# Shaping a minibinder against an acyl carrier protein

The landmark of this site is a single serine, set between an aspartate and a leucine. In acyl carrier proteins, the serine of this motif holds the phosphopantetheine arm that carries growing fatty acids. Our target was such a protein from Pseudobdellovibrionaceae, and our starting binder was a helical design of 93 residues. Every structure here was modelled, and every effect on binding came from a calculation rather than a measurement.

Target sequence: MNQYSTQVVDIVNNILHEKFEVPKDALVPTANLKEDLQLDSLDFVDMFILLEQETGKNPQNVDFMKIKNLGDIYQLVSELTVQETVN

Starting binder: SDDEIDEKLDEIYDLVKKFKFKSKEIKKLLLEVIETIKKAKGKRKKRRRQIKLLKKFIRYLKRYLKKKKDKGNDDYDDDIAFLDELEEAVAGL

A model of the two together, with the target as the first chain:
Amino acid sequence: MNQYSTQVVDIVNNILHEKFEVPKDALVPTANLKEDLQLDSLDFVDMFILLEQETGKNPQNVDFMKIKNLGDIYQLVSELTVQETVN
Amino acid sequence: SDDEIDEKLDEIYDLVKKFKFKSKEIKKLLLEVIETIKKAKGKRKKRRRQIKLLKKFIRYLKRYLKKKKDKGNDDYDDDIAFLDELEEAVAGL
């Protein structure tokens, strides 16, 4: 059920709530980023740049066409944060 | 002026539309971003912020594609060269 660490979920949810004004009760893994959370293409761009700034890494496993739901963002952040600790 | 910015955005849009990106999703996203900036005509402060994001995004995409090249995927060399050209074109905004 919960396949993402609490730390990853909190990081992403805080960004979406604080920077993009997404209500906390809308932050479920199945939420569609465009339809349910009402994020546009510039919001995606801003989020990708912010994630690179926060992690120091440009994500390489990202298929931009496959990022549709909040769970996809959780997966992206999980991959970025795991790489830092394993090294 | 807004009209001069629109003319430059139209030129930039046409450059992106005519270029045959290897990454179709990068092309689509760039076109959507440019369209969003055009829709903000008349909101000078918001449009200025959006143009800054476009410039940052072009640099982000170059880093993204260069890391793919470093992993032995040279298929994106033309896309990277075009993004260099695009970065110069948007610098005048």

The serine is the target's Ser41. Near it lay a helical, largely hydrophobic surface, including Leu42, Val45, Phe48 and Ile49, with acidic Asp46 and Glu52 alongside. A loop from Asn58 to Asp63 led on to Phe64 and Met65. The binder met this site with its second and third helices.

Each candidate was compared with the baseline, the best design up to that point. All mutations were in the binder.

## Lys56→Gln

Lys56, on the third helix, only grazed the target's Ile49. Computed binding hardly moved with glutamine, and the baseline stayed. The contact remained marginal, suggesting that the positive charge contributed little.

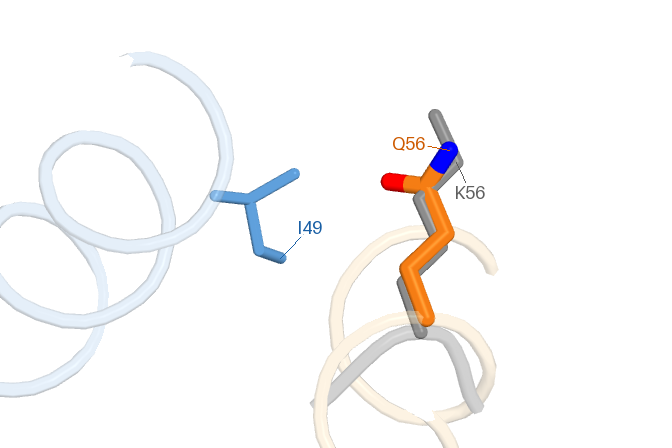
Lys56→Gln beside Ile49, with the old side chain gray, the new one orange and target residues blue. Only one of the repeated predictions is pictured each time, with dashes for its possible hydrogen bonds; the text follows the consensus of the predictions, so the two can differ.

## Tyr60→Phe

Tyr60, on the same helix, lay against the target's Phe48, Ile49, Glu52 and Asn58, with a backbone hydrogen bond to Asn58. Phenylalanine came out level in the prediction and was not kept. Its ring met Phe48, Glu52, Pro59 and Phe64 on the target, so the hydroxyl seemed dispensable.

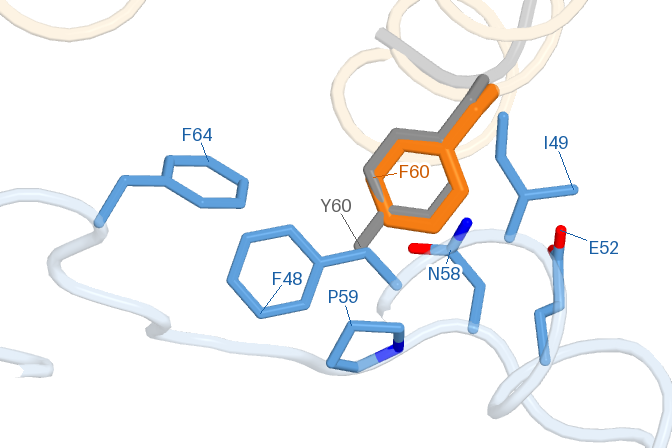
Tyr60→Phe among the target's Phe48, Ile49, Glu52, Asn58, Pro59 and Phe64.

## Arg63→Phe

Arg63, further along the third helix, formed a salt bridge with the target's Glu52. The calculation disfavored phenylalanine, so arginine stayed. No reliable pose emerged, but a neutral ring cannot replace a charge pair, which probably explains the loss.

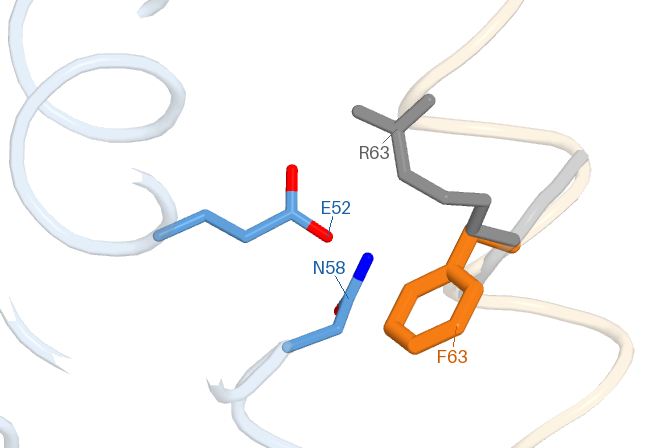
Arg63→Phe near the target's Glu52 and Asn58, with the variant laid onto the earlier pose.

## Tyr60→Met

This candidate replaced the ring that rested on the target's Phe48 and Ile49 with a flexible chain. Predicted binding was about the same, and the baseline held. Methionine touched the target's Val45 and Phe48 in a shifted pose. The binder's Arg49 gained a salt bridge to the target's Asp46 while contacts with Ser41 were lost, so gains and losses may have cancelled.

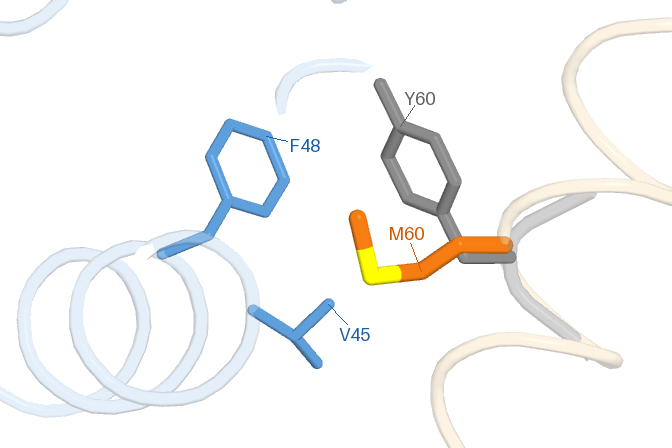
Tyr60→Met by the target's Val45 and Phe48, with the old binder laid onto the new pose.

## Leu29→Ser + Arg63→His

Leu29, on the second helix, brushed the target's Ser41, while Arg63 paired with its Glu52. Computed binding went down sharply, and both mutations were dropped. The model could not place this binder with confidence. Histidine is short and mostly uncharged, and serine offers little hydrophobic surface, so either could have contributed.

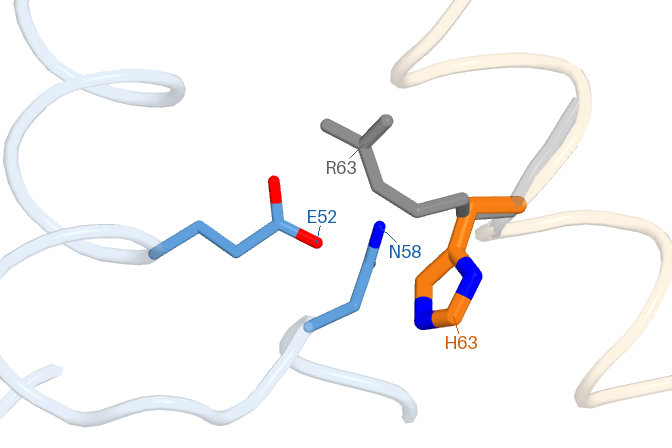
Arg63→His near the target's Glu52 and Asn58, with the variant laid onto the earlier pose.

## Lys68→Glu

Lys68, late in the third helix, made only glancing contact with the target's Gln60. Reversing its charge was expected to reduce affinity, and lysine remained. The pose became uncertain. So faint a contact explains little, though an added negative charge may suit this acidic target poorly.

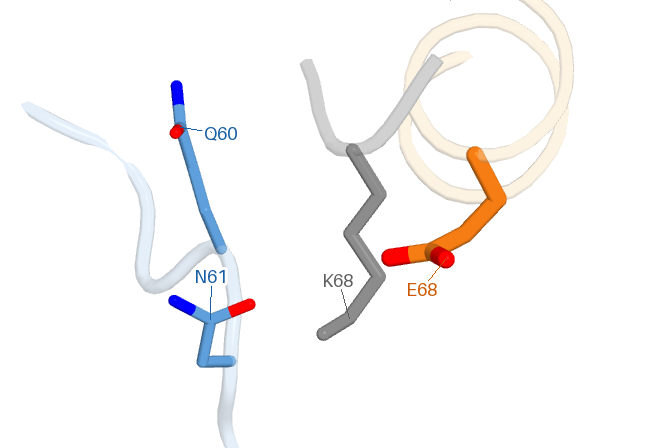
Lys68→Glu near the target's Gln60 and Asn61.

## Glu32→Met + Arg63→Asp

Glu32, on the second helix, hydrogen-bonded to the target's Ser41, and Arg63 bridged to its Glu52. The pair came out far behind in the prediction and was discarded. There was no trustworthy pose to inspect. Methionine would give up the hydrogen bond and aspartate would face a like charge, but their effects could not be separated.

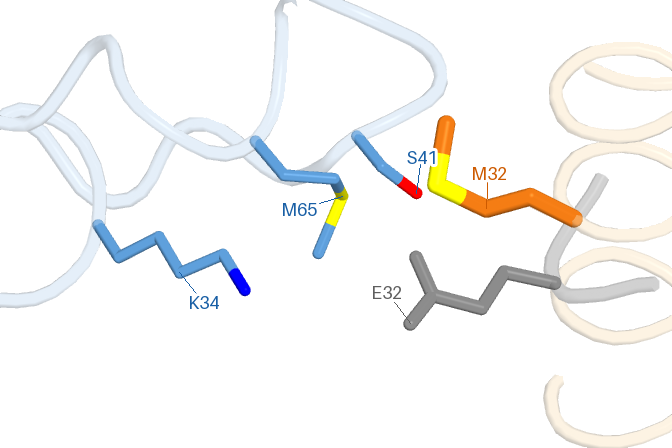
Glu32→Met near the target's Lys34, Ser41 and Met65.

## Glu25→Arg + Arg63→Lys

Glu25, on the second helix, leaned on the target's Phe64 and Met65, close to the like charge of Asp63. Arg63 again started out paired with the target's Glu52. The calculation strongly disfavored this candidate, leaving the baseline in place.

No dependable pose was found. On charge alone, both mutations looked reasonable. Perhaps lysine lacked arginine's reach and geometry, or the new arginine was too bulky at position 25.

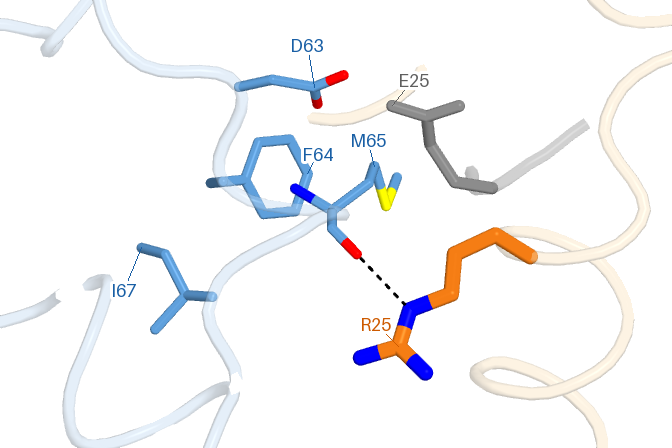
Glu25→Arg near the target's Asp63, Phe64 and Met65.

## Glu25→Ser + Leu53→Ala

Glu25 sat near the target's Asp63, Phe64 and Met65, while Leu53, on the third helix, rested on its Leu42 and Asp46. Computed binding went down, and the pair was set aside. The pose was unresolved. Alanine may have left a gap over Leu42, although neither mutation was tested alone.

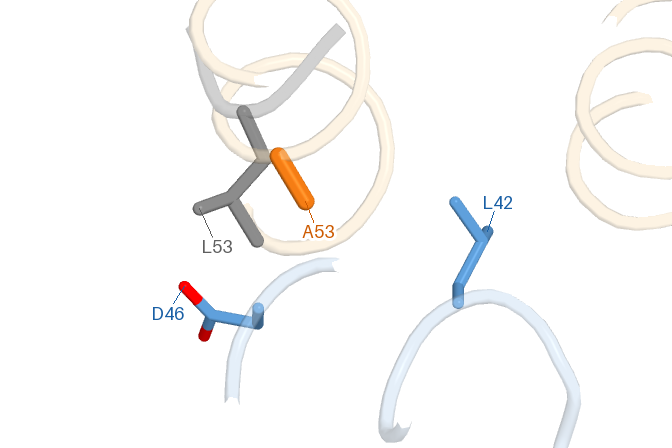
Leu53→Ala facing the target's Leu42 and Asp46.

## Tyr64→Met

The binder's Tyr64, on the third helix, lay along the target's Asn58, Pro59, Gln60 and Phe64 and hydrogen-bonded to the backbone of Val62. With methionine the modelled interface improved, and this became the baseline.

Methionine settled against the target's Asn58, Val62 and Phe64. The binder's Leu29 now packed against Ser41 and Val45, and its Lys68 bonded to the backbone of Gln60. A flexible hydrophobic chain may have fitted the loop better than a rigid ring, even without the hydroxyl.

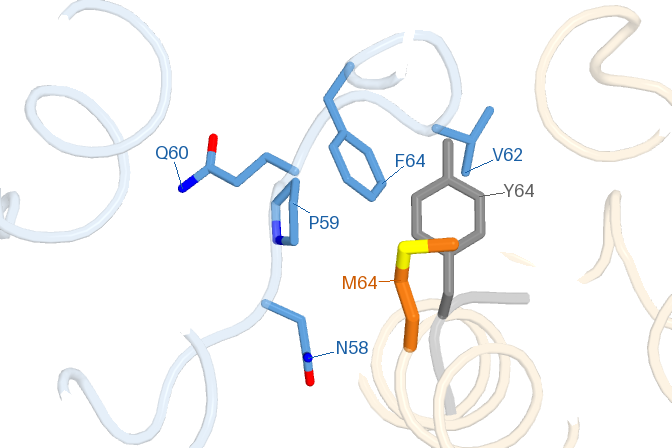
Tyr64→Met against the target's Asn58, Pro59, Gln60, Val62 and Phe64.

## Leu53→Ile

In this baseline, Leu53 covered the target's Leu42, Val45 and Asp46. Its isomer was expected to enhance affinity greatly and was carried forward.

Isoleucine itself touched just Leu42 and Asp46, but the second helix found new partners. The binder's Leu29 reached the target's Phe44, Val33 reached Val45, and Thr36 took over from Glu32 in hydrogen bonding to Ser41. Branching closer to the backbone may have let both helices seat better, though the contacts do not fully explain so large an effect.

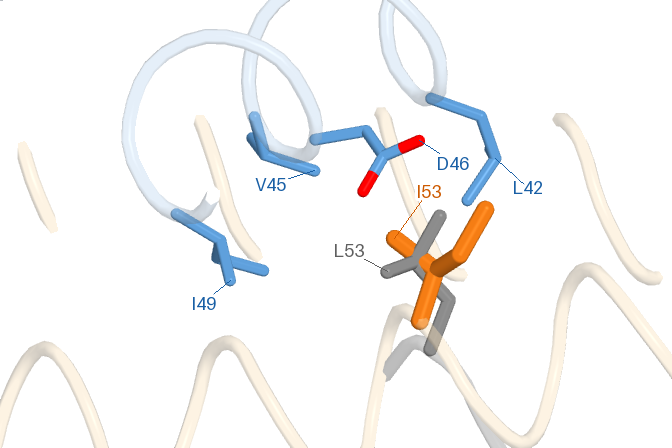
Leu53→Ile by the target's Leu42, Val45, Asp46 and Ile49.

## Thr36→Asp

Thr36, on the second helix, now bonded to the target's Ser41 and touched Leu42. Aspartate left computed binding essentially unchanged and was not adopted. It hydrogen-bonded to both the side chain and backbone of Ser41, but repulsion from the target's nearby Asp40 may have offset that gain.

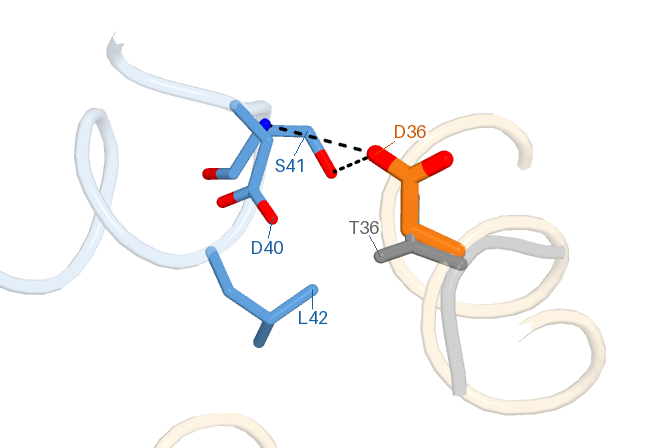
Thr36→Asp beside the target's Asp40, Ser41 and Leu42.

## Phe57→Leu

Phe57, midway along the third helix, pressed on the target's Val45. With leucine the modelled interface deteriorated badly, so phenylalanine stayed. Leucine reached Val45 and Ile49, but the pose shifted, and the second helix lost contacts with the target's Phe44 and Met65. The ring's bulk probably helped position the whole binder.

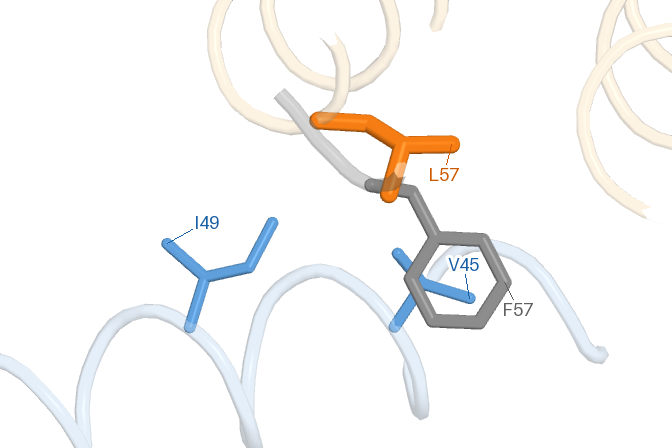
Phe57→Leu against the target's Val45 and Ile49.

## Lys56→Leu

Lys56 still only skimmed the target's Ile49. Leucine came out behind in the prediction and was rejected. It did pack against Ile49, while the hydrogen bond to Ser41 passed from the binder's Thr36 back to Glu32. These contacts leave the loss unexplained. Given the neutral result with glutamine, this peripheral position may simply prefer a polar residue.

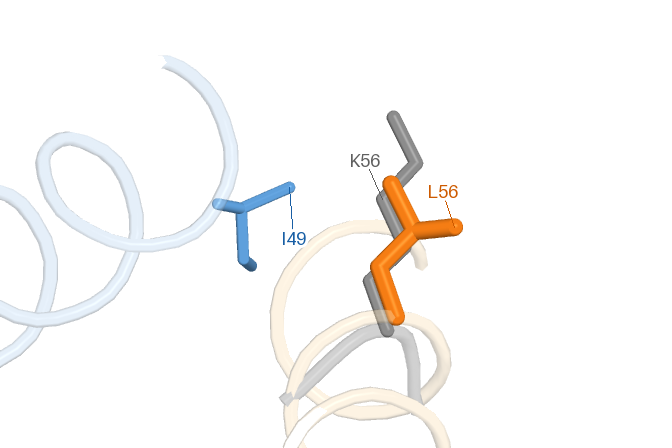
Lys56→Leu beside the target's Ile49.

## Thr36→Ser + Phe57→Leu

Thr36 engaged the target's Ser41 and Leu42, and Phe57 covered its Val45. Together the mutations were expected to reduce affinity substantially, and neither was kept. Serine bonded to the target's Asp40, leucine scarcely reached Val45, and the pose moved again. Since Phe57→Leu alone had a similar effect, it was the likely cause.

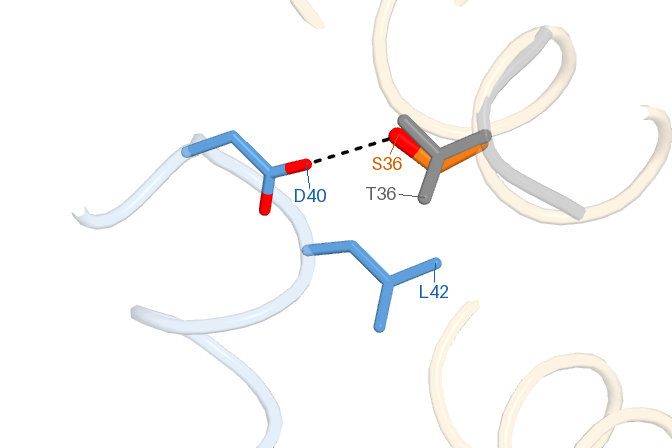
Thr36→Ser near the target's Asp40 and Leu42, with the old binder laid onto the new pose.

## Tyr60→Glu

Tyr60 spanned the target's Phe48, Ile49, Glu52, Asn58 and Pro59. Computed binding fell steeply with glutamate, and the baseline stood. The complex could not be modelled confidently. Phenylalanine and methionine had been tolerated, so the likely problem was a negative charge on a hydrophobic patch next to Glu52.

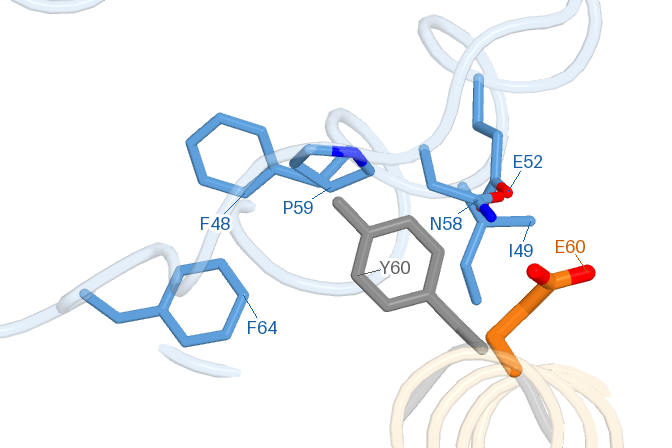
Tyr60→Glu among the target's Phe48, Ile49, Glu52, Asn58, Pro59 and Phe64.

## Arg49→Glu

The binder's Arg49, on the third helix, had no lasting contact with the target. The calculation was indifferent to glutamate, and arginine was retained. Glutamate found no steady partner either, which probably made the charge unimportant. The bond to the target's Ser41 again moved from Thr36 to Glu32, suggesting that this swap alone mattered little.

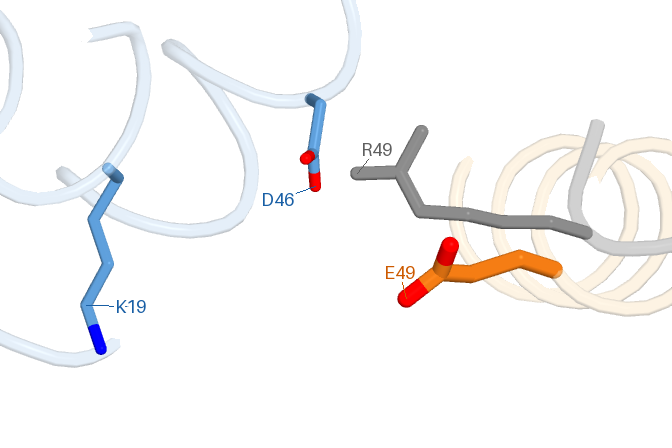
Arg49→Glu near the target's Lys19 and Asp46.

## Met64→Ser

The binder's Met64 now nestled against the target's Asn58, Pro59 and Phe64. Serine was heavily disfavored by the calculation, so methionine stayed. Serine hydrogen-bonded to the backbone of Pro59, but the packing was gone, and the binder's Tyr60 lost hold of Ile49 and Glu52. A small polar group apparently could not replace the bulk of methionine or tyrosine.

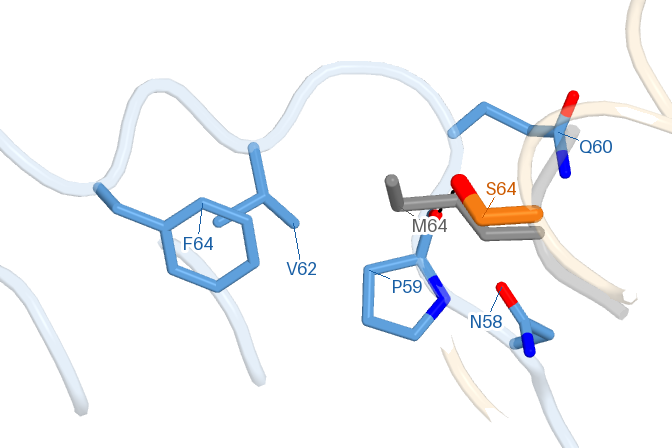
Met64→Ser by the target's Asn58, Pro59, Gln60, Val62 and Phe64.

## Glu25→Ser + Lys71→Asn

Glu25 remained close to the target's Asp63, while Lys71, at the far end of the third helix, lightly touched Gln60. The pair came out ahead in the prediction and became the baseline.

Serine tucked against the target's Phe64 and Met65, and the binder's Ile26 regained contact with Phe64. Asparagine stayed on the margin. Relief of charge repulsion is a plausible reason, which would point to alanine as the trouble in Glu25→Ser + Leu53→Ala. Still, neither mutation here can take sole credit.

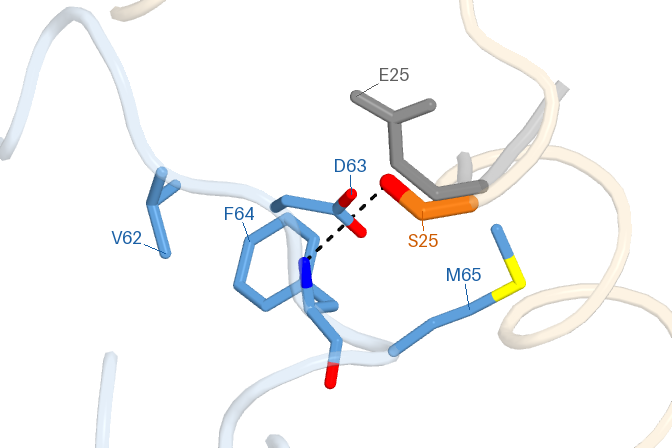
Glu25→Ser beside the target's Val62, Asp63, Phe64 and Met65.

## Glu25→Ser + Leu53→Ile + Tyr64→Met + Lys71→Asn

The best design overall carried these four mutations. It came out far ahead of the start in the prediction, with a confidently modelled interface.

Final binder: SDDEIDEKLDEIYDLVKKFKFKSKSIKKLLLEVIETIKKAKGKRKKRRRQIKILKKFIRYLKRMLKKKKDNGNDDYDDDIAFLDELEEAVAGL

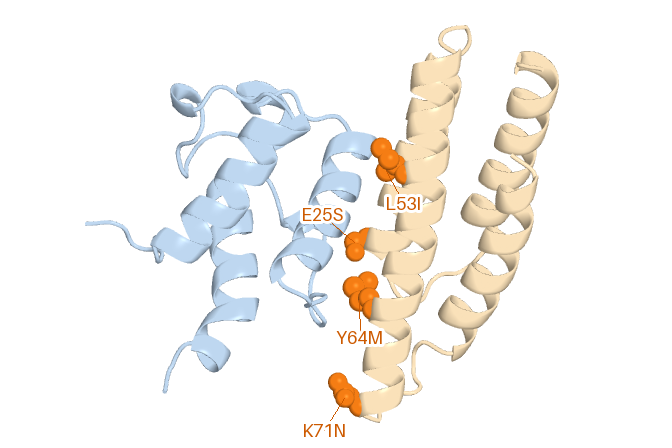
The final complex, with the target pale blue, the binder pale orange and the side chains that differ from the start as orange spheres.

So what did this target want? Above all, the predictions favored well-fitted hydrophobic side chains. The binder's Ile53 sat over the target's Leu42 and its Phe57 over Val45, supported by Leu29 and Val33. Binder position 60 accepted tyrosine, phenylalanine or methionine against Phe48, and position 64 did best with methionine against the target's loop.

Around that core, the predictions favored the binder's Arg63 opposite Glu52, Lys68 near Gln60, and a hydrogen-bonding residue such as Thr36 beside Ser41. A small, neutral Ser25 near the target's Asp63 looked helpful, though it was only tested in pairs.

The calculations argued against acids at binder positions 60 and 68, leucine at 56 or 57, serine at 64, and giving up Arg63. For this target, they favored a snug hydrophobic core with negative charge kept away from its acidic edges.